Scientist: How does a nanobody grip a helical surface where leucines and alanines lie among charged side chains? It has to cover the greasy parts without stranding polar groups. Our target is a putative endonuclease from Paraperlucidibaca, possibly just one domain of it.

The target sequence is: MAVWSVYLLLCHGQRIYTGVSTDVARRVAQHERGTGAKFTRAHTPIALLGTTTCASRGEALRLEHRIKQLSPDAKRALALSWQSGLAPESPSDTPHKHAPPAP

The starting nanobody is: DVQLVESGGGLVQAGGSLRLSCAASGFTFSKYVMYWGRQAPGKGREWVSGINPSGDYTAYASSVKGRFTISRDNAKNTLYLQMNNLKPEDTALYYCVKLPGVRELLSQPRGPFEYWGQGTQVTVSS

Predicted starting complex, target first:
Amino acid sequence: MAVWSVYLLLCHGQRIYTGVSTDVARRVAQHERGTGAKFTRAHTPIALLGTTTCASRGEALRLEHRIKQLSPDAKRALALSWQSGLAPESPSDTPHKHAPPAP
Amino acid sequence: DVQLVESGGGLVQAGGSLRLSCAASGFTFSKYVMYWGRQAPGKGREWVSGINPSGDYTAYASSVKGRFTISRDNAKNTLYLQMNNLKPEDTALYYCVKLPGVRELLSQPRGPFEYWGQGTQVTVSS
């Protein structure tokens, strides 16, 4: 059973790529090799900011469309509530890497 | 109607501290990611710091890491930015932003999805 996710990828020039995939790690590797998308060939990937799982492919596509309407700063901040691909700010304690989204 | 009102800005000497507040109303504050941005004179907008809905996960721009601390008080509907060891390059208009959640993005037919405050001026003299 495939699990559809939306992901946010930080690219050069402070650009944020929004994509959908059932295997985000594999898709990011494609982007890094230059076989992913025209956007990420033009703006080389730096880091995976985060992922969020969706109930269906349709939900993932709708979410992707809505996220693409956000500013780059908003996209970057939105990933704070998602399953992170980056380590958070060096915390003094034990923060949770995968805080669940609010119900 | 979403309302965000920043306060706590002012003139401060380098090395000093300020605490910014952002009072929020018109939405359930505790459900949303919030962030601080800033805009220096003659420059584009810069992301400063963000915080998740519960307040236990934060992120900072490299230029402010170790000097600034974002926090929130969900009982008072208030977002904070503690700014320590201020530098002249921190001079800017500081603004807070409310972001949509995943459910809000999926359920709302149209924007706006981002809501901005008017900002509070911070000026750091050398």

Colleague: Every structure and binding effect here is computed, not measured. Numbering is sequential along each chain, with no antibody scheme. The binder's CDR3 lies along the target's Glu59 to Leu70 and reaches Ala74, while CDR1, CDR2 and framework Trp47 cover the target's Asp73 to Ser81. Each trial mutates the running best and is compared with it.

Scientist: What does P109S do in CDR3?

Colleague: It is predicted to be harmless, with no gain. Proline and serine both just graze the target's Arg66, so the starting design stays.

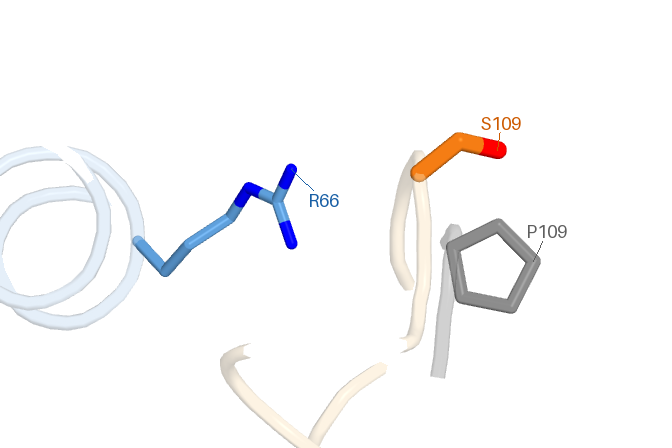
P109S near the target's Arg66, with the old side chain gray, the new one orange and target residues blue. Dashes in these pictures mark polar contacts in a single prediction; the discussion ignores those that don't recur across predictions.

Scientist: And Y35W+E114M, in CDR1 and CDR3?

Colleague: That is expected to hurt, though no reliable pose emerges. Tyr35 rested against the target's Asp73, Ala74 and Ala77, while Glu114 hydrogen-bonded to its Ser71. Methionine cannot replace those bonds and tryptophan may crowd the site, but either could be responsible.

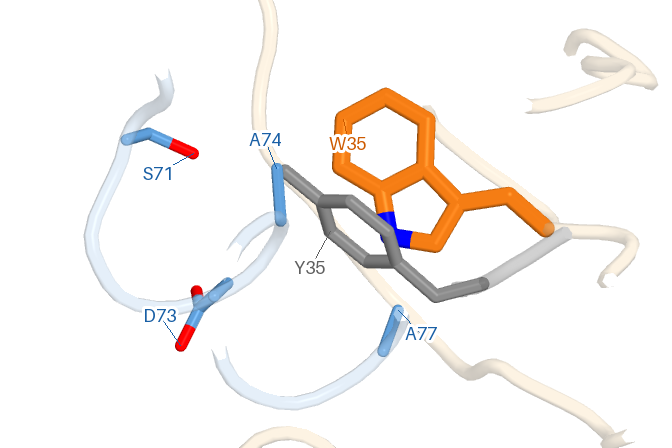
Y35W with the target's Ser71, Asp73, Ala74 and Ala77.

Scientist: What about L105F in CDR3?

Colleague: It is predicted to weaken binding. Leu105 lay against the target's Leu63 and Arg66, with a backbone hydrogen bond to the latter. A rigid ring may fit poorly, though the variant's placement is uncertain.

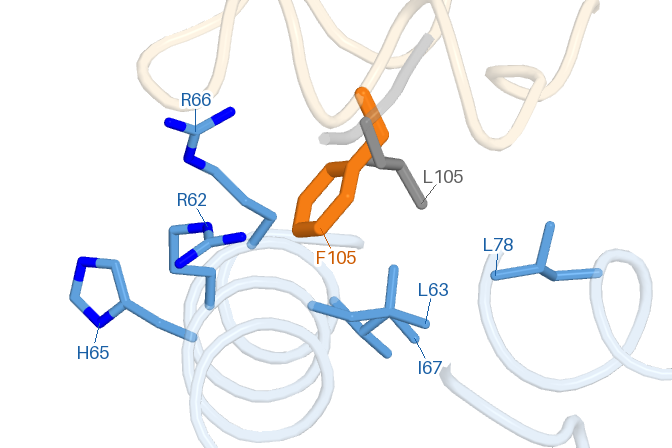
L105F laid onto the earlier pose, near the target's Leu63, Arg66 and Ile67.

Scientist: And L106T next door?

Colleague: It is predicted to diminish binding, without a dependable pose. Leu106 covered the target's Glu59, Arg62 and Leu63. Charged side chains have greasy stems, which shorter threonine may not reach.

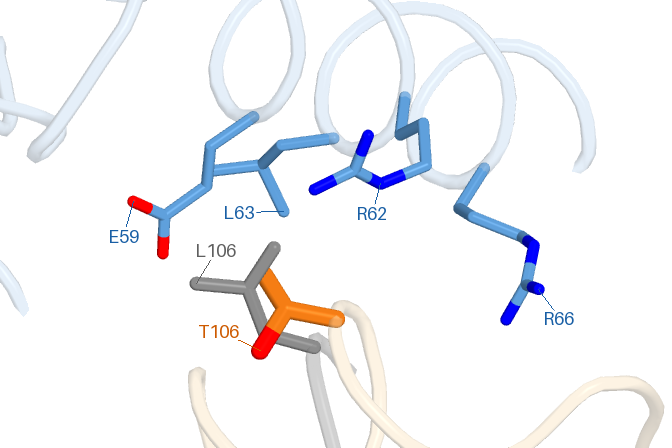
L106T with the target's Glu59, Arg62, Leu63 and Arg66.

Scientist: How does L106F fare?

Colleague: It is predicted to be harmful, again with an uncertain pose. Since smaller and larger residues both lose, I infer that leucine's shape matters against that patch.

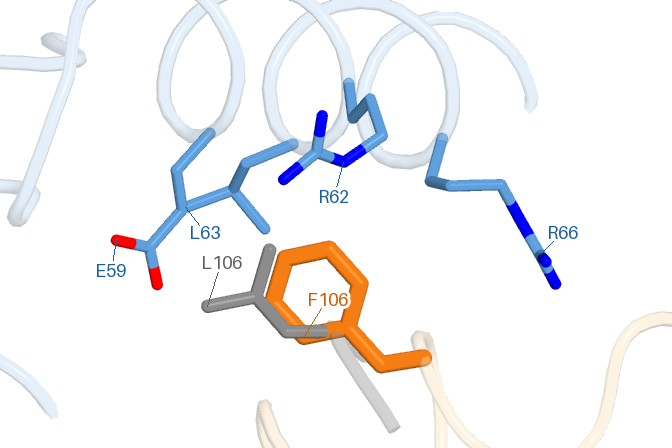
L106F with the target's Glu59, Arg62, Leu63 and Arg66.

Scientist: What about V33I+E114F, in CDR1 and CDR3?

Colleague: The pair is predicted to destabilize the complex. Val33 sat against the target's Ala77 and Ser81. Isoleucine adds bulk there and phenylalanine cannot hydrogen-bond to the target's Ser71, but the new contacts are unresolved and the blame cannot be divided.

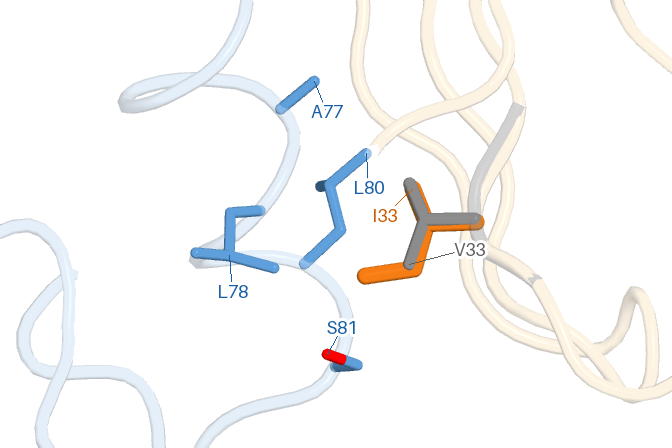
V33I laid onto the earlier pose, near the target's Ala77, Leu78, Leu80 and Ser81.

Scientist: What does Y57N do in CDR2?

Colleague: It is predicted to strengthen binding and becomes the running best. Tyr57 only brushed the target's Leu80 and His96. The pose shifts, and Asn57 hydrogen-bonds to the Leu80 backbone. A short amide apparently suits this edge better than a loosely placed ring.

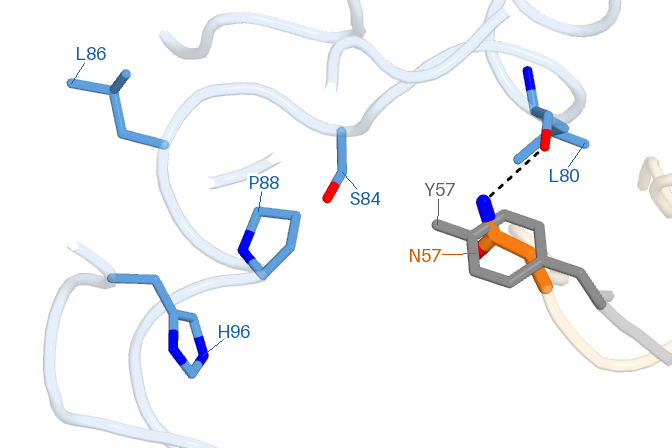
Y57N with the target's Leu80, Ser84 and His96.

Scientist: And L106D+E114V?

Colleague: It is predicted to weaken binding greatly, leaving no trustworthy pose. Aspartate would bring negative charge near the target's Glu59 in place of leucine's packing, and valine cannot keep the bonds to its Ser71. Both may contribute.

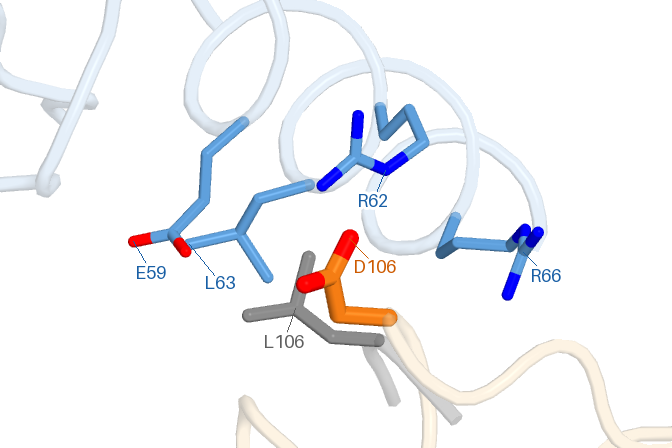
L106D laid onto the earlier pose, near the target's Glu59, Arg62 and Leu63.

Scientist: What about P53R+P109S, in CDR2 and CDR3?

Colleague: The predicted effect is neutral, so neither is kept. Arg53 only skims the target's Ser81, where proline packed, and Ser109 stays marginal. The binder's Val33 loses Ser81 while its Val102 gains the target's Trp82, perhaps an even trade.

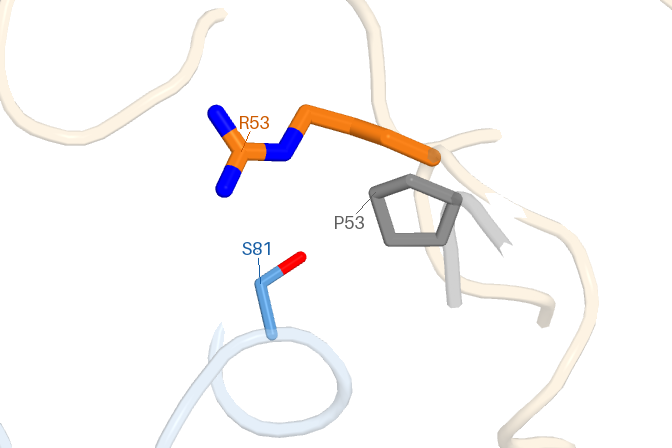
P53R beside the target's Ser81.

Scientist: How does P100A+S107R fare in CDR3?

Colleague: It is predicted to boost binding, and both mutations carry forward. Their own contacts don't explain it: position 100 still grazes the target's Leu78, and 107 has no steady partner. The loop may settle differently, since Val102 gains the target's Trp82 and Leu105 trades packing on Arg66 for Leu78.

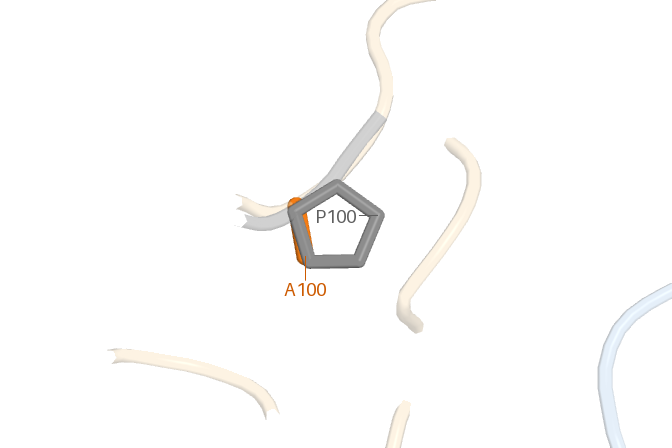
P100A, with no target residue close enough to draw.

Scientist: And the CDR3 charge reversal R103E?

Colleague: It is predicted to leave binding about the same and is not kept. Neither side chain holds a steady target contact, which may explain the tolerance. The pose shifts, and Leu105 packs against the target's Arg66 again.

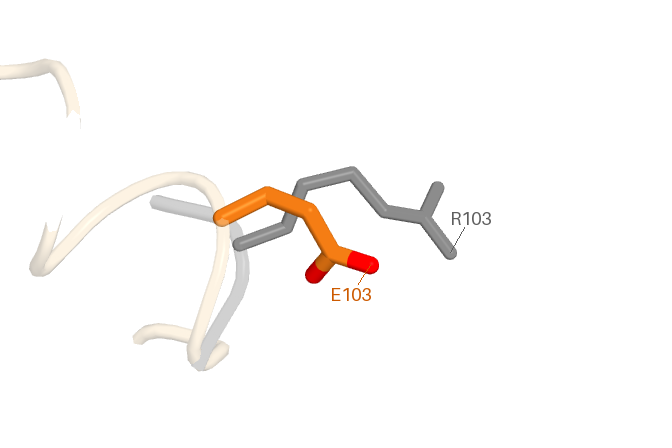
R103E, with no target residue within drawing range.

Scientist: What does L99V+Q108L do in that loop?

Colleague: It is predicted to stabilize the complex, giving a new running best. Val99 keeps the target's Ala74 but gives up Ala77 and Leu78, and Leu108 preserves the backbone hydrogen bond to Arg66. Leu105 leaves Leu78, while the binder's Val33, Trp47 and Ala59 gain Leu78, Ala77 and Leu80, respectively. The surfaces may nest more closely, though neither mutation can be credited alone.

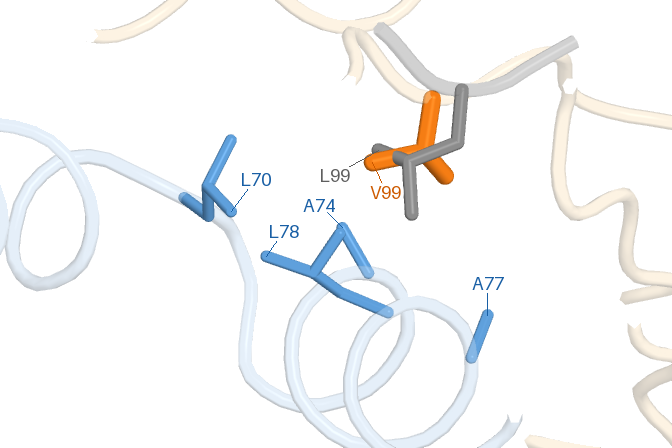
L99V with the target's Leu70, Ala74, Ala77 and Leu78.

Scientist: What about L105F on this background?

Colleague: It is expected to hurt. Leu105 here touches the target's Leu63, Arg66 and Leu70. Phenylalanine meets Leu63 and Leu78 in a different pose, without the backbone bond to Arg66, suggesting that the ring displaces the loop.

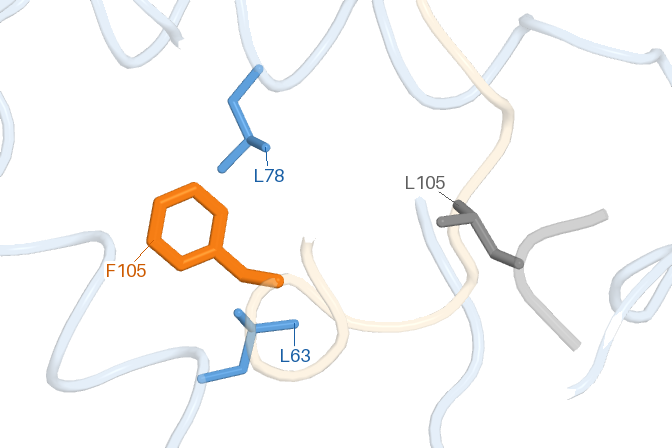
L105F near the target's Leu63 and Leu78, with the old binder laid onto the new pose.

Scientist: And Y35S+E114F?

Colleague: It is predicted to be very harmful. Ser35 scarcely reaches the target's Ala77 and loses Asp73 and Ala74. Phe114 keeps Ala74 but loses Leu70 and the Ser71 hydrogen bonds. The pose shifts, and new contacts, including a backbone bond from the binder's Gly111 to Arg66, apparently cannot compensate.

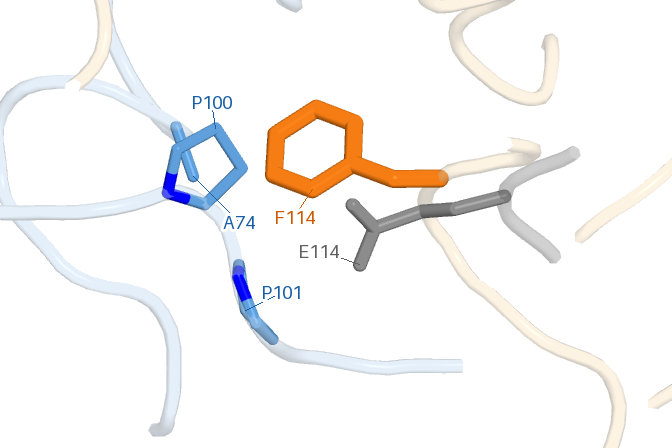
E114F near the target's Ala74, Pro100 and Pro101, with the old binder laid onto the new pose.

Scientist: How about T58P+L106N, in CDR2 and CDR3?

Colleague: It is predicted to diminish binding sharply. Asn106 hydrogen-bonds to the target's Glu59 and keeps Leu63, but loses Arg62. Pro58 drops threonine's faint touch on the target's Leu80. Lost nonpolar cover or a proline-strained backbone could be responsible.

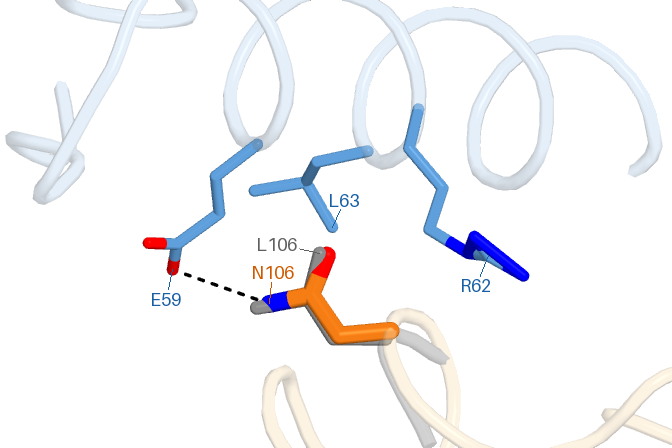
L106N with the target's Glu59, Arg62 and Leu63.

Scientist: What does Y35I do alone?

Colleague: It is predicted to destabilize the complex. Of tyrosine's partners, isoleucine just brushes the target's Ala77. The pose shifts and, despite gains elsewhere, Val33 loses Ala77 and Leu78, and Trp47 loses the target's Arg76. Tyrosine's broad ring probably helps seat this whole face.

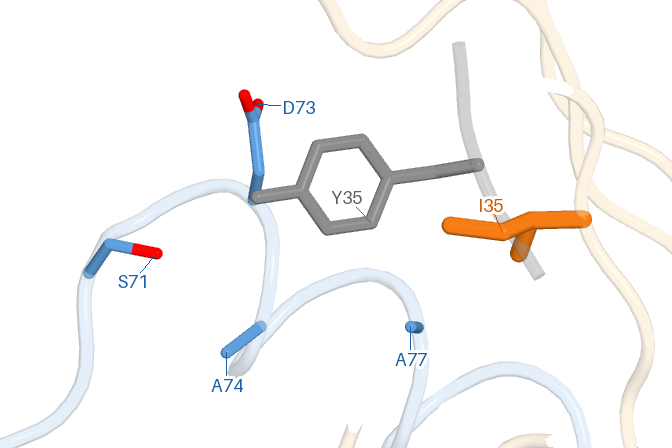
Y35I with the target's Ser71, Asp73, Ala74 and Ala77.

Scientist: And L105Y?

Colleague: It is expected to hurt badly. Tyrosine still lies against the target's Arg66 but loses Leu63 and Leu70. The backbone bonds from binder positions 105 and 108 to Arg66 disappear, and Leu106 leaves Glu59. Again, a ring seems to unseat the loop.

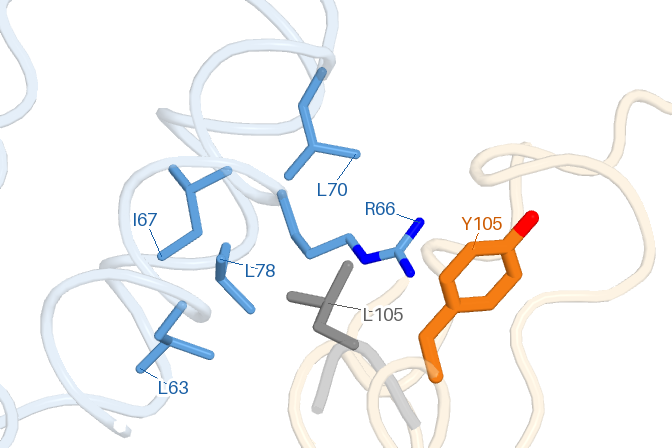
L105Y with the target's Leu63, Arg66 and Leu70.

Scientist: What about Y35D+L105M?

Colleague: It is predicted to weaken binding severely. Flexible Met105 keeps leucine's contacts and adds the target's Ile67 and Leu78. Asp35 retains only Ala77, and Trp47 loses that residue. I suspect the aspartate, which removes the ring and puts an acid near the target's Asp73, but methionine's own effect is unknown.

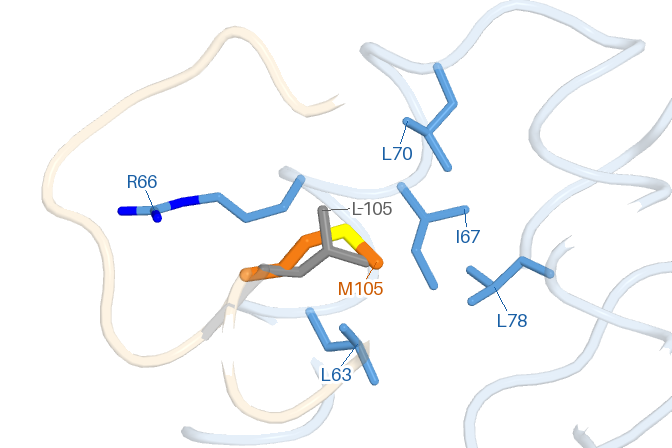
L105M with the target's Leu63, Arg66, Ile67, Leu70 and Leu78.

Scientist: How does V33H fare?

Colleague: It is predicted to be harmful. Histidine keeps valine's packing on the target's Ala77 and Leu78, and hydrogen-bonds to Ser81 and the Leu78 backbone. However, the binder's Trp47 loses Ala77 and its Ala59 loses Leu80, so the larger residue may prop the surfaces apart.

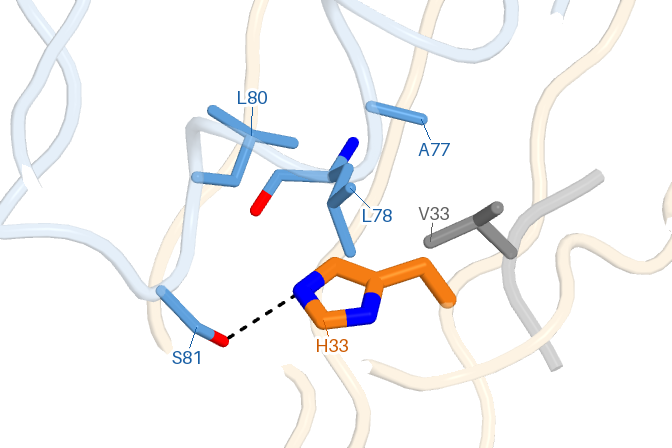
V33H with the target's Ala77, Leu78, Leu80 and Ser81.

Scientist: Which design is best overall?

Colleague: The one carrying Y57N+L99V+P100A+S107R+Q108L. It is predicted to bind far more strongly than the start, with moderate confidence in the modelled interface.

Its sequence is: DVQLVESGGGLVQAGGSLRLSCAASGFTFSKYVMYWGRQAPGKGREWVSGINPSGDNTAYASSVKGRFTISRDNAKNTLYLQMNNLKPEDTALYYCVKVAGVRELLRLPRGPFEYWGQGTQVTVSS

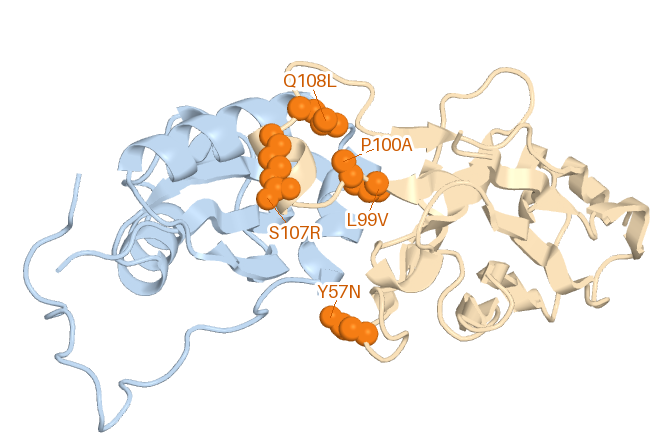
The final complex, with the target pale blue, the binder pale orange and the changed side chains as orange spheres.

Scientist: So what does this target want from a binder?

Colleague: The predictions favor leucines at binder positions 105 and 106 against the target's Glu59 to Leu70 stretch, with backbone hydrogen bonds from 105 and 108 to Arg66. Across the target's Asp73 to Ser81, they favor Tyr35 and Trp47 beside compact Val33 and Val99, plus a short amide at 57 for the Leu80 backbone. Glu114, bonded to the target's Ser71, seems worth keeping, although it is only ever replaced alongside another mutation. Ala100, Arg107 and Leu108 are favored as parts of pairs, while positions 103 and 109 look tolerant.

The predictions argue against rings at 105, smaller or bulkier substitutes at 106, losing the tyrosine at 35, and adding bulk at 33, where even new hydrogen bonds come at the cost of neighboring packing.